# A nanobody at a tyrosine-bearing loop of an acyl-CoA thioesterase

Let us begin with a tyrosine. It sat in a loop of our target, an acyl-CoA thioesterase from Bacteroidota, and the starting nanobody gathered side chains from its framework and all three CDRs around it. Every structure and binding effect you will meet here was computed, and none was measured.

Here is the target: MLDFTTTLRVRYSEVDPSGFVYNGHYATFYEVGRTAAIKQMGLSYKEVEERGVVMPLIYQNMRFYSPAFYDDLLTIKVIIKEIPKARITFFYEIYNEAGKKINTGENALAFIDKETYRPLRAPAWFVELFQKELDKRG

And here is the starting nanobody: QVKLEESGGGLVQAGGSLRLSCAASGRTDSLVFSGWFRQTPGKERELVAAIIWSNGLTHYADSVKGRFTISRDNAKSTVYLQMNSLKPEDTAVYYCAALEAETIRYYWGPGTQVTVSS

Predicted starting complex, target first:
Amino acid sequence: MLDFTTTLRVRYSEVDPSGFVYNGHYATFYEVGRTAAIKQMGLSYKEVEERGVVMPLIYQNMRFYSPAFYDDLLTIKVIIKEIPKARITFFYEIYNEAGKKINTGENALAFIDKETYRPLRAPAWFVELFQKELDKRG
Amino acid sequence: QVKLEESGGGLVQAGGSLRLSCAASGRTDSLVFSGWFRQTPGKERELVAAIIWSNGLTHYADSVKGRFTISRDNAKSTVYLQMNSLKPEDTAVYYCAALEAETIRYYWGPGTQVTVSS
Repeated sequence: MLDFTTTLRVRYSEVDPSGFVYNGHYATFYEVGRTAAIKQMGLSYKEVEERGVVMPLIYQNMRFYSPAFYDDLLTIKVIIKEIPKARITFFYEIYNEAGKKINTGENALAFIDKETYRPLRAPAWFVELFQKELDKRG
Repeated sequence: QVKLEESGGGLVQAGGSLRLSCAASGRTDSLVFSGWFRQTPGKERELVAAIIWSNGLTHYADSVKGRFTISRDNAKSTVYLQMNSLKPEDTAVYYCAALEAETIRYYWGPGTQVTVSS
């Protein structure tokens, strides 16, 4: 099991007229966290695409416990529980500055050949990065 | 448990247009992307166009870019292929396909013939 954290500050464009972050923007917060997690393992999505793989989202679930507001500093925890096989699954926990868990989520991405659009298993070079990070922490 | 059915194929003269439709039924809320493949006798099915259900992003084979447009109607679980400026080399059986999220496998329609005469 690996976890990663990053932070983001809620921008004015992310707040709706009700005064807090519109629920749809949490999908963007997950993307920020996921991208940061992959980068911390030494890879970017651009590099994945350059190696001939696209990673479309399969599903996404969210739970909302408390609102976030303009200029809040949020901590995004991204958790990967298993070595990827046919998909990679991410779990998310978002905390406000008081340390309160305000949102949780889950999503998964497939591995698809960029030219044929046929499904793939997780590439060996991707799995190796994941295993190296596990070894560093263990 | 996804059923796909194509319609709109037929005979058309070079330079003409056709619009293919693919209606999906069954467990359509679990689709990752839908698309169109085509096949000529003796060759493997090749990708023509795909659209990702979650964000609407599209992908096209180089041979059809600028001439074909894939689109969707989420309410009807239907995907369309608008084929313009058709050429004789576009003659093929066109298959609707969908990638299902749970199994990461394609479901296929029975296919519809498109014939472009010179």

Both chains are numbered sequentially, with no antibody scheme. Our tyrosine was the target's Tyr117, followed by Arg118 and Pro119. Nearby, the target offered a greasy patch at Pro56 and Ile58, and a loop carrying Arg87.

## Around Tyr117 and the edges of the site

The R105E mutant was predicted to be about as able to bind the target as its parent, the starting design. Neither arginine nor glutamate at this CDR3 position kept a steady contact with the target, which probably explains why reversing the charge mattered so little. The parent stayed.

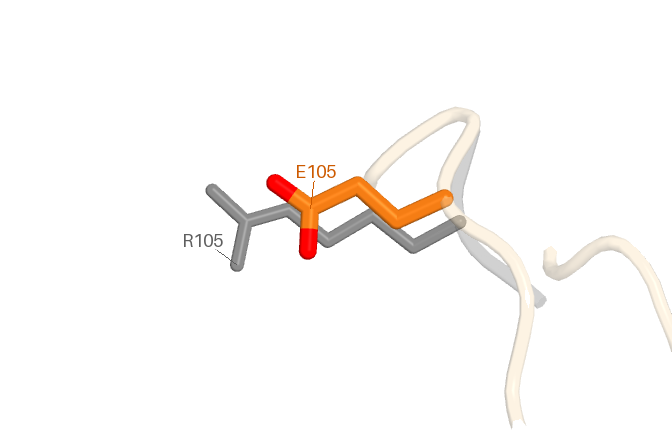
R105E, with the old side chain in gray and the new in orange; target residues, blue in these close-ups, are too distant to appear here. Here and below, any dashes link polar atoms that lie close in one sampled model; only those that persist from model to model count as bonds in the text.

H59R was evaluated for its effect on binding, and the computed call was unfavorable. In the parent, CDR2's His59 lay against the target's Tyr117. With arginine, the complex could not be modelled reliably, so we can only guess that the broad guanidinium group fitted poorly there. The histidine was kept.

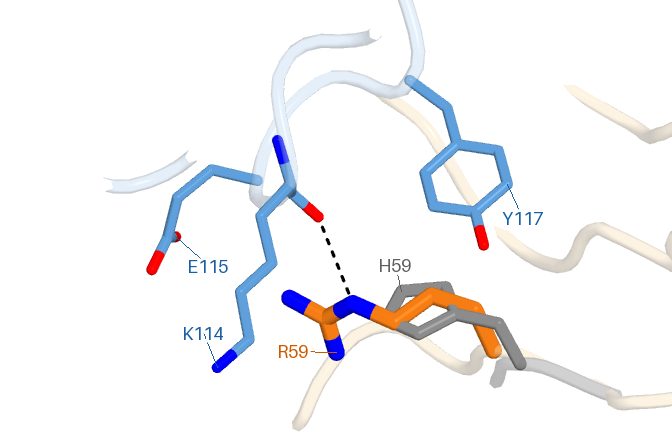
H59R beside the target's Lys114, Glu115 and Tyr117.

In silico, W53H, T58I, A101G and E102K together raised affinity. The two CDR2 positions, 53 and 58, had no lasting contact before or after. In CDR3, Ala101 had leaned on the target's Ile58 and hydrogen-bonded to its Arg87 through the backbone, whereas glycine only grazed them. Position 102 kept its backbone bond to Arg87. These contacts did not explain the gain, and no one replacement could claim it. All four went into the new parent.

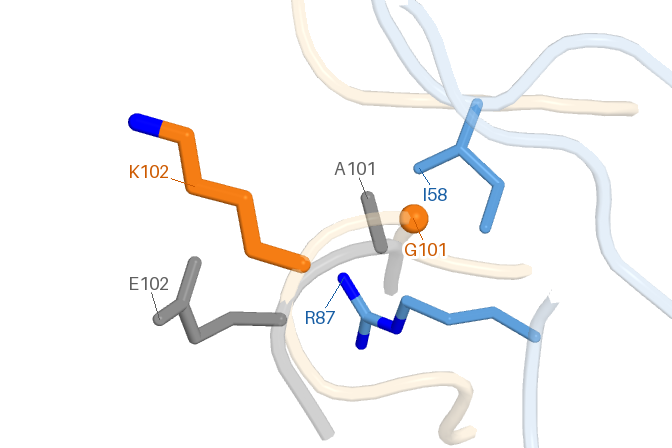
A101G and E102K with the target's Ile58 and Arg87.

The F33L mutant was predicted to be far better able to bind. In CDR1, Phe33 had touched the target's Ile112 and Tyr117, and leucine kept only Tyr117. Now look further out: the binder's Phe37 reached the target's Arg118 and its Ile104 reached Ala110, although its Val32 left Pro56. Perhaps removing the rigid ring let the whole face settle more comfortably. This mutant became the parent.

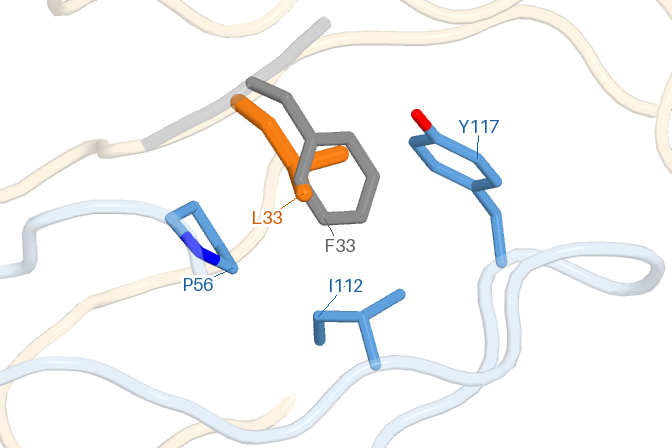
F33L with the target's Pro56, Ile112 and Tyr117.

## The Pro56 patch and the Arg87 loop

For I104L, the predicted effect on binding was favorable. Isoleucine at this CDR3 position had touched the target's Ile58, Ala86, Arg87, Ala110 and Pro119. Leucine rested on just Ala86 and Ala110, while the binder's Val32 regained Pro56. Notice that the list of neighbors shrank. Moving the branch away from the backbone may have given a less strained fit. Leu104 was carried forward.

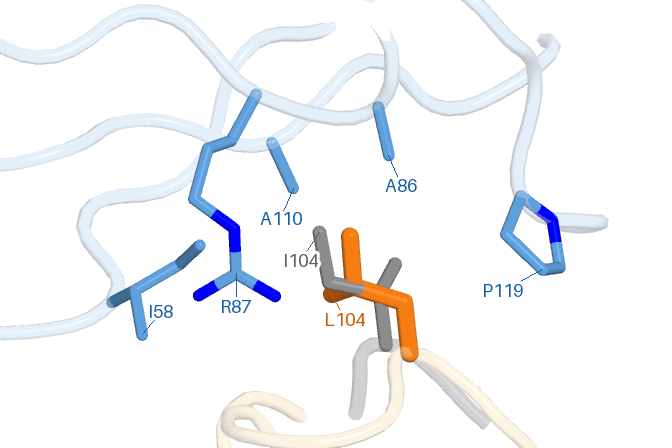
I104L among the target's Ile58, Ala86, Arg87, Ala110 and Pro119.

The combination of V32L, I52L, S54Q and K102R lowered the computed affinity. In CDR1, Leu32 held the target's Pro56 but lost Ile58. In CDR2, Leu52 merely brushed the Pro56 that isoleucine had sat against, while Gln54 added a hydrogen bond to the backbone of the target's Leu57. Arg102 kept the backbone bond to Arg87, but the binder's Gly101, which made one in this parent, lost it. Looser packing may have outweighed the new bond, and the parent stood.

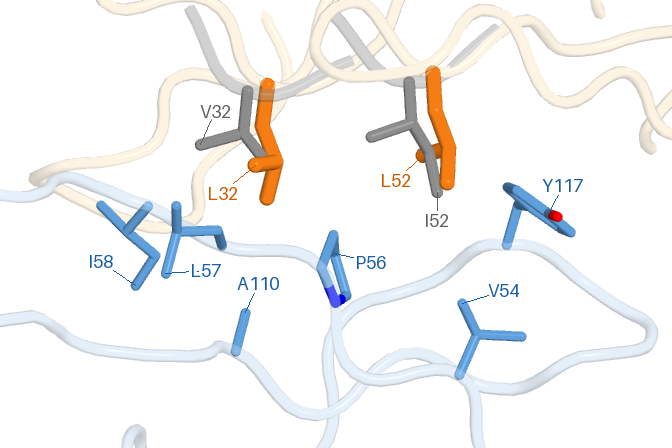
V32L and I52L near the target's Pro56, Ile58 and Tyr117.

A mutant carrying I52W, S54K, G101F and Y106R was expected to be far less able to bind. No trustworthy pose emerged, so consider what the parent had. Its Ile52, Ser54 and Gly101 met the target's Pro56, Leu57 and Arg87, respectively. Its Tyr106, in CDR3, lay along target residues 117 to 119 and hydrogen-bonded to the backbone of Tyr117. Added bulk or the missing tyrosine could each have been responsible, and nothing was kept.

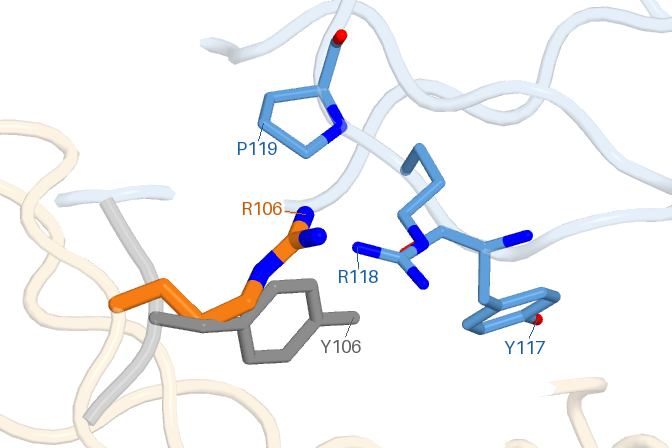
Y106R laid onto the parent's pose, with the target's Tyr117, Arg118 and Pro119.

G101D was evaluated alone, and the prediction for binding was unfavorable. Aspartate preserved the backbone bond to the target's Arg87 and added contact with its Ile58. But that put a charged group against a hydrocarbon, and it cost the loop glycine's flexibility. Either might account for the loss. Glycine stayed.

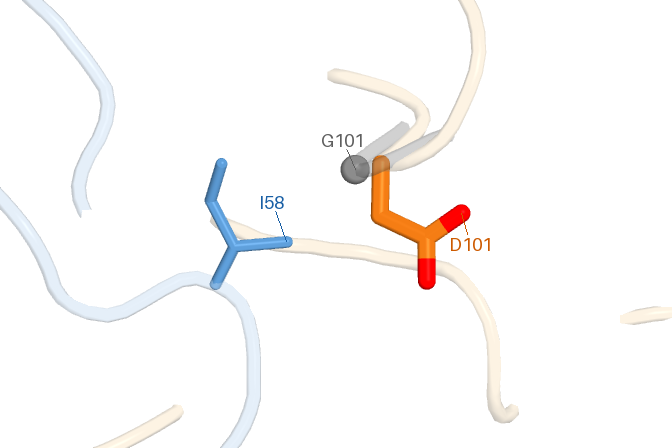
G101D next to the target's Ile58.

In silico, K102E left affinity about where it was. Both lysine and glutamate bonded to the target's Arg87 through the backbone, so side-chain charge apparently counted for little. This reversal also suggested that E102K had contributed little to the earlier gain. The parent kept its lysine.

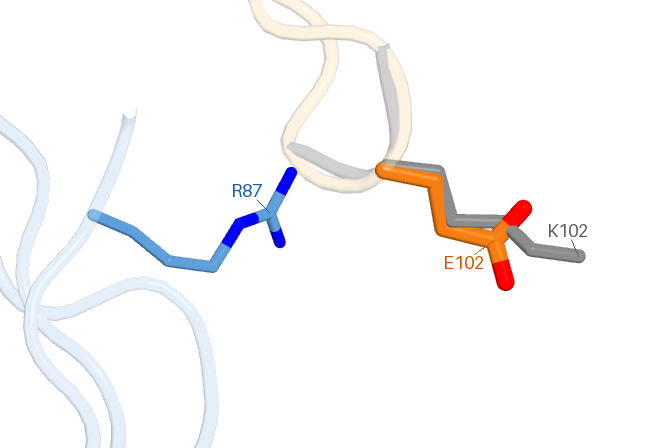
K102E beside the target's Arg87.

The mutant with S54D and G101D was predicted to be less able to bind. Asp54 nearly lost touch with the target's Leu57, and Asp101 met Ile58, this time without the bond to Arg87. The binder's Val32 also slipped off Pro56. Since G101D had been unfavorable alone, we could not judge S54D from this. Neither was adopted.

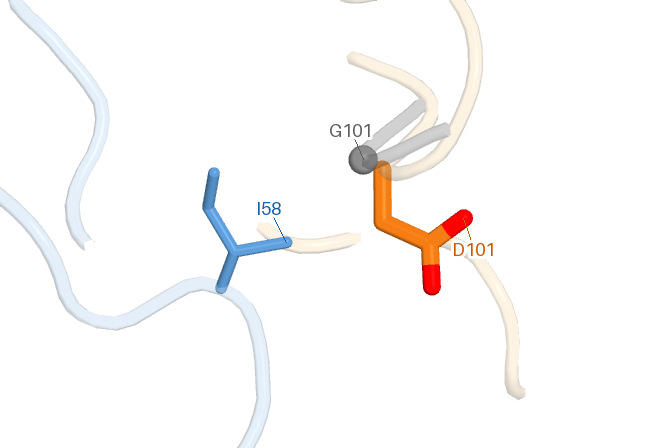
G101D, from the mutant that also carried S54D, with the target's Ile58.

For S54F with G101L, the computed call on binding was unfavorable. Phe54 spread over the target's Leu57 and Gln60, Leu101 reached Ile58 while keeping the backbone bond, and the binder's Leu104 picked up Arg87. Elsewhere, though, binder residues Val32, Leu47 and Tyr106 lost their packing against Pro56, Thr116 and Tyr117, respectively. The larger side chains may have nudged the nanobody out of position, and the parent was retained.

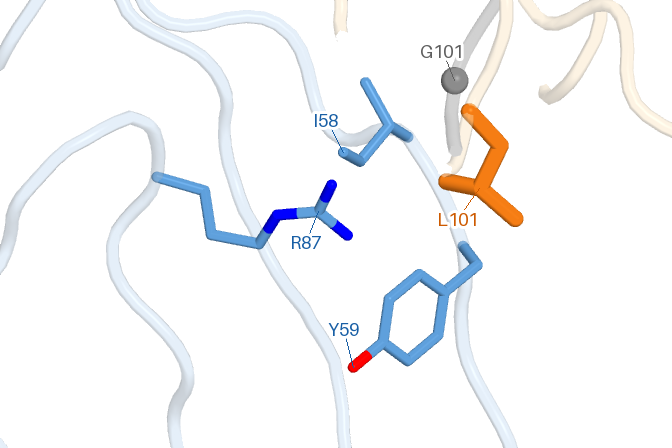
G101L with the target's Ile58, Tyr59 and Arg87.

## Along the loop from Lys114 to Pro119

Together, G101P and Y106W sharply lowered the modelled affinity. Pro101 still made the backbone bond to the target's Arg87. Trp106, however, only skimmed target residues 117 to 119, and tyrosine's hydrogen bond was gone. The binder's Leu47 also lost Thr116, and its Trp108 lost Arg118. Tryptophan looked a poor substitute, though the stiff proline may have shared the blame. Both were dropped.

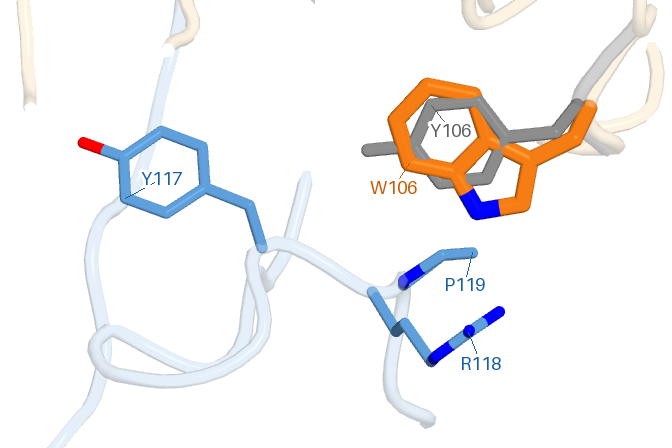
Y106W against the target's Tyr117, Arg118 and Pro119.

The mutant pairing L99V with Y106I was predicted to be far less able to bind. In the parent, both CDR3 residues rested on the target's Pro119. The mutant could not be placed with any certainty. Shorter side chains plausibly left that proline uncovered, and isoleucine had no hydroxyl to offer the backbone of Tyr117. The parent remained.

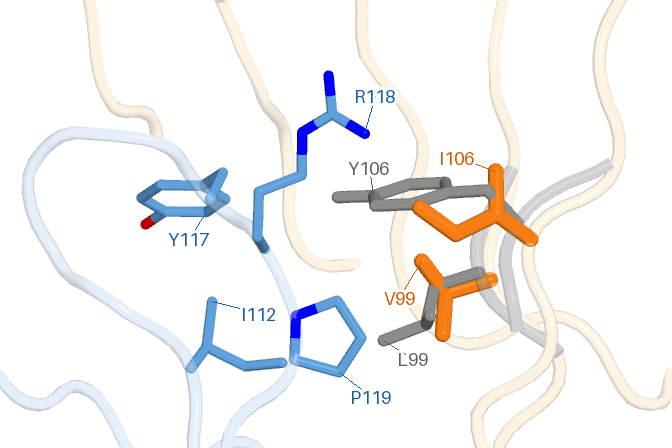
Y106I and L99V laid onto the parent's pose, with the target's Ile112, Tyr117, Arg118 and Pro119.

H53W, G101A, K102E and L104G were evaluated together, and the predicted effect on binding was strongly unfavorable. There was no dependable pose to inspect. The first three restored starting residues, while L104G removed the side chain that had covered the target's Ala86 and Ala110. That gap was a reasonable suspect, though never examined alone. The parent was unchanged.

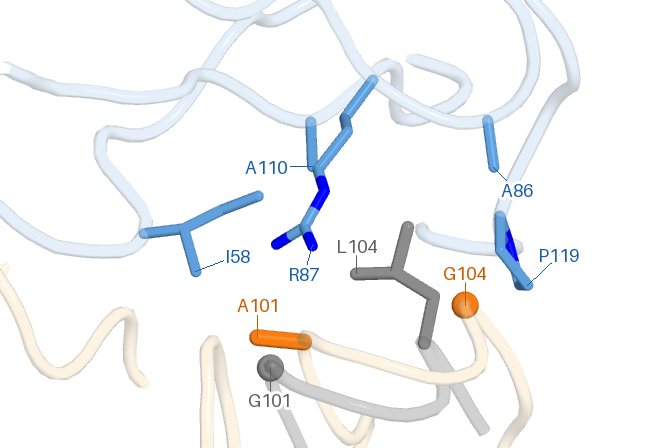
L104G and G101A with the target's Ile58, Ala86, Arg87, Ala110 and Pro119.

In silico, L33I with H59K raised affinity. Ile33 kept the target's Tyr117 and recovered Ile112. Lys59 also stayed on Tyr117, trading histidine's hydrogen bond to the backbone of Lys114 for a salt bridge with the target's Glu115. The binder's Ile52 gained Tyr117, and its Leu104 exchanged Ala110 for Arg87. Either replacement could have driven the gain. Recall that arginine at 59 fared worse in an earlier parent, so positive charge alone seemed insufficient. Both replacements were kept.

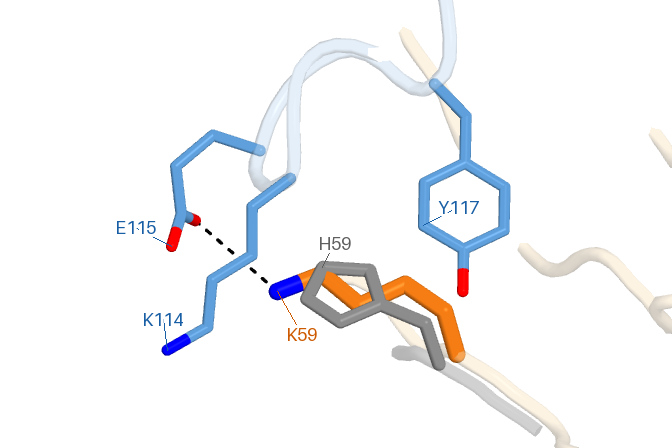
H59K with the target's Lys114, Glu115 and Tyr117.

## The whole interface

That mutant was the best overall, with a confidently modelled interface and far better predicted binding than the start.

Here is its sequence: QVKLEESGGGLVQAGGSLRLSCAASGRTDSLVISGWFRQTPGKERELVAAIIHSNGLIKYADSVKGRFTISRDNAKSTVYLQMNSLKPEDTAVYYCAALEGKTLRYYWGPGTQVTVSS

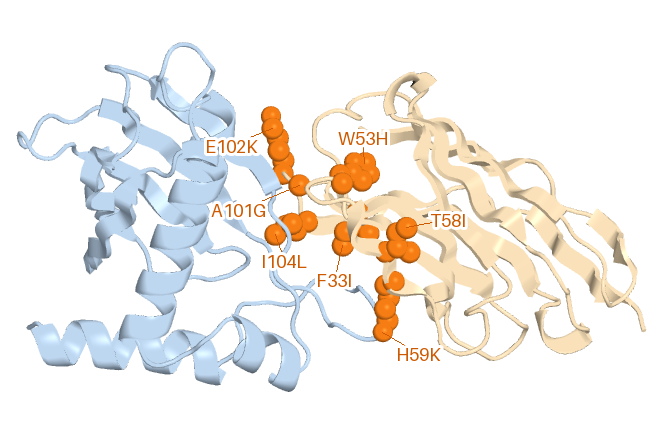
The final complex, with the target in pale blue, the binder in pale orange and side chains that differ from the start as orange spheres.

So what did this target want? The predictions favored surrounding its Tyr117 with binder residues Ile33, Leu47, Ala50, Ile52 and Lys59, with an aliphatic side chain at 33 and the lysine reaching Glu115. They favored Tyr106 bonded to that loop's backbone and, with Leu99, covering Pro119, although position 106 was never changed alone. Across the site, they favored the binder's Val32 and Ile52 on Pro56, a small Ser54 at Leu57, and Leu104 by Ala86. The target's Arg87 was held through the backbone of Gly101 and its neighbor.

Charge at binder positions 102 and 105 made little predicted difference. The things to avoid, by these predictions, were phenylalanine at 33, arginine at 59 and aspartate at 101 and, more tentatively, any other side chain at 101, replacing Tyr106 or stripping position 104 bare.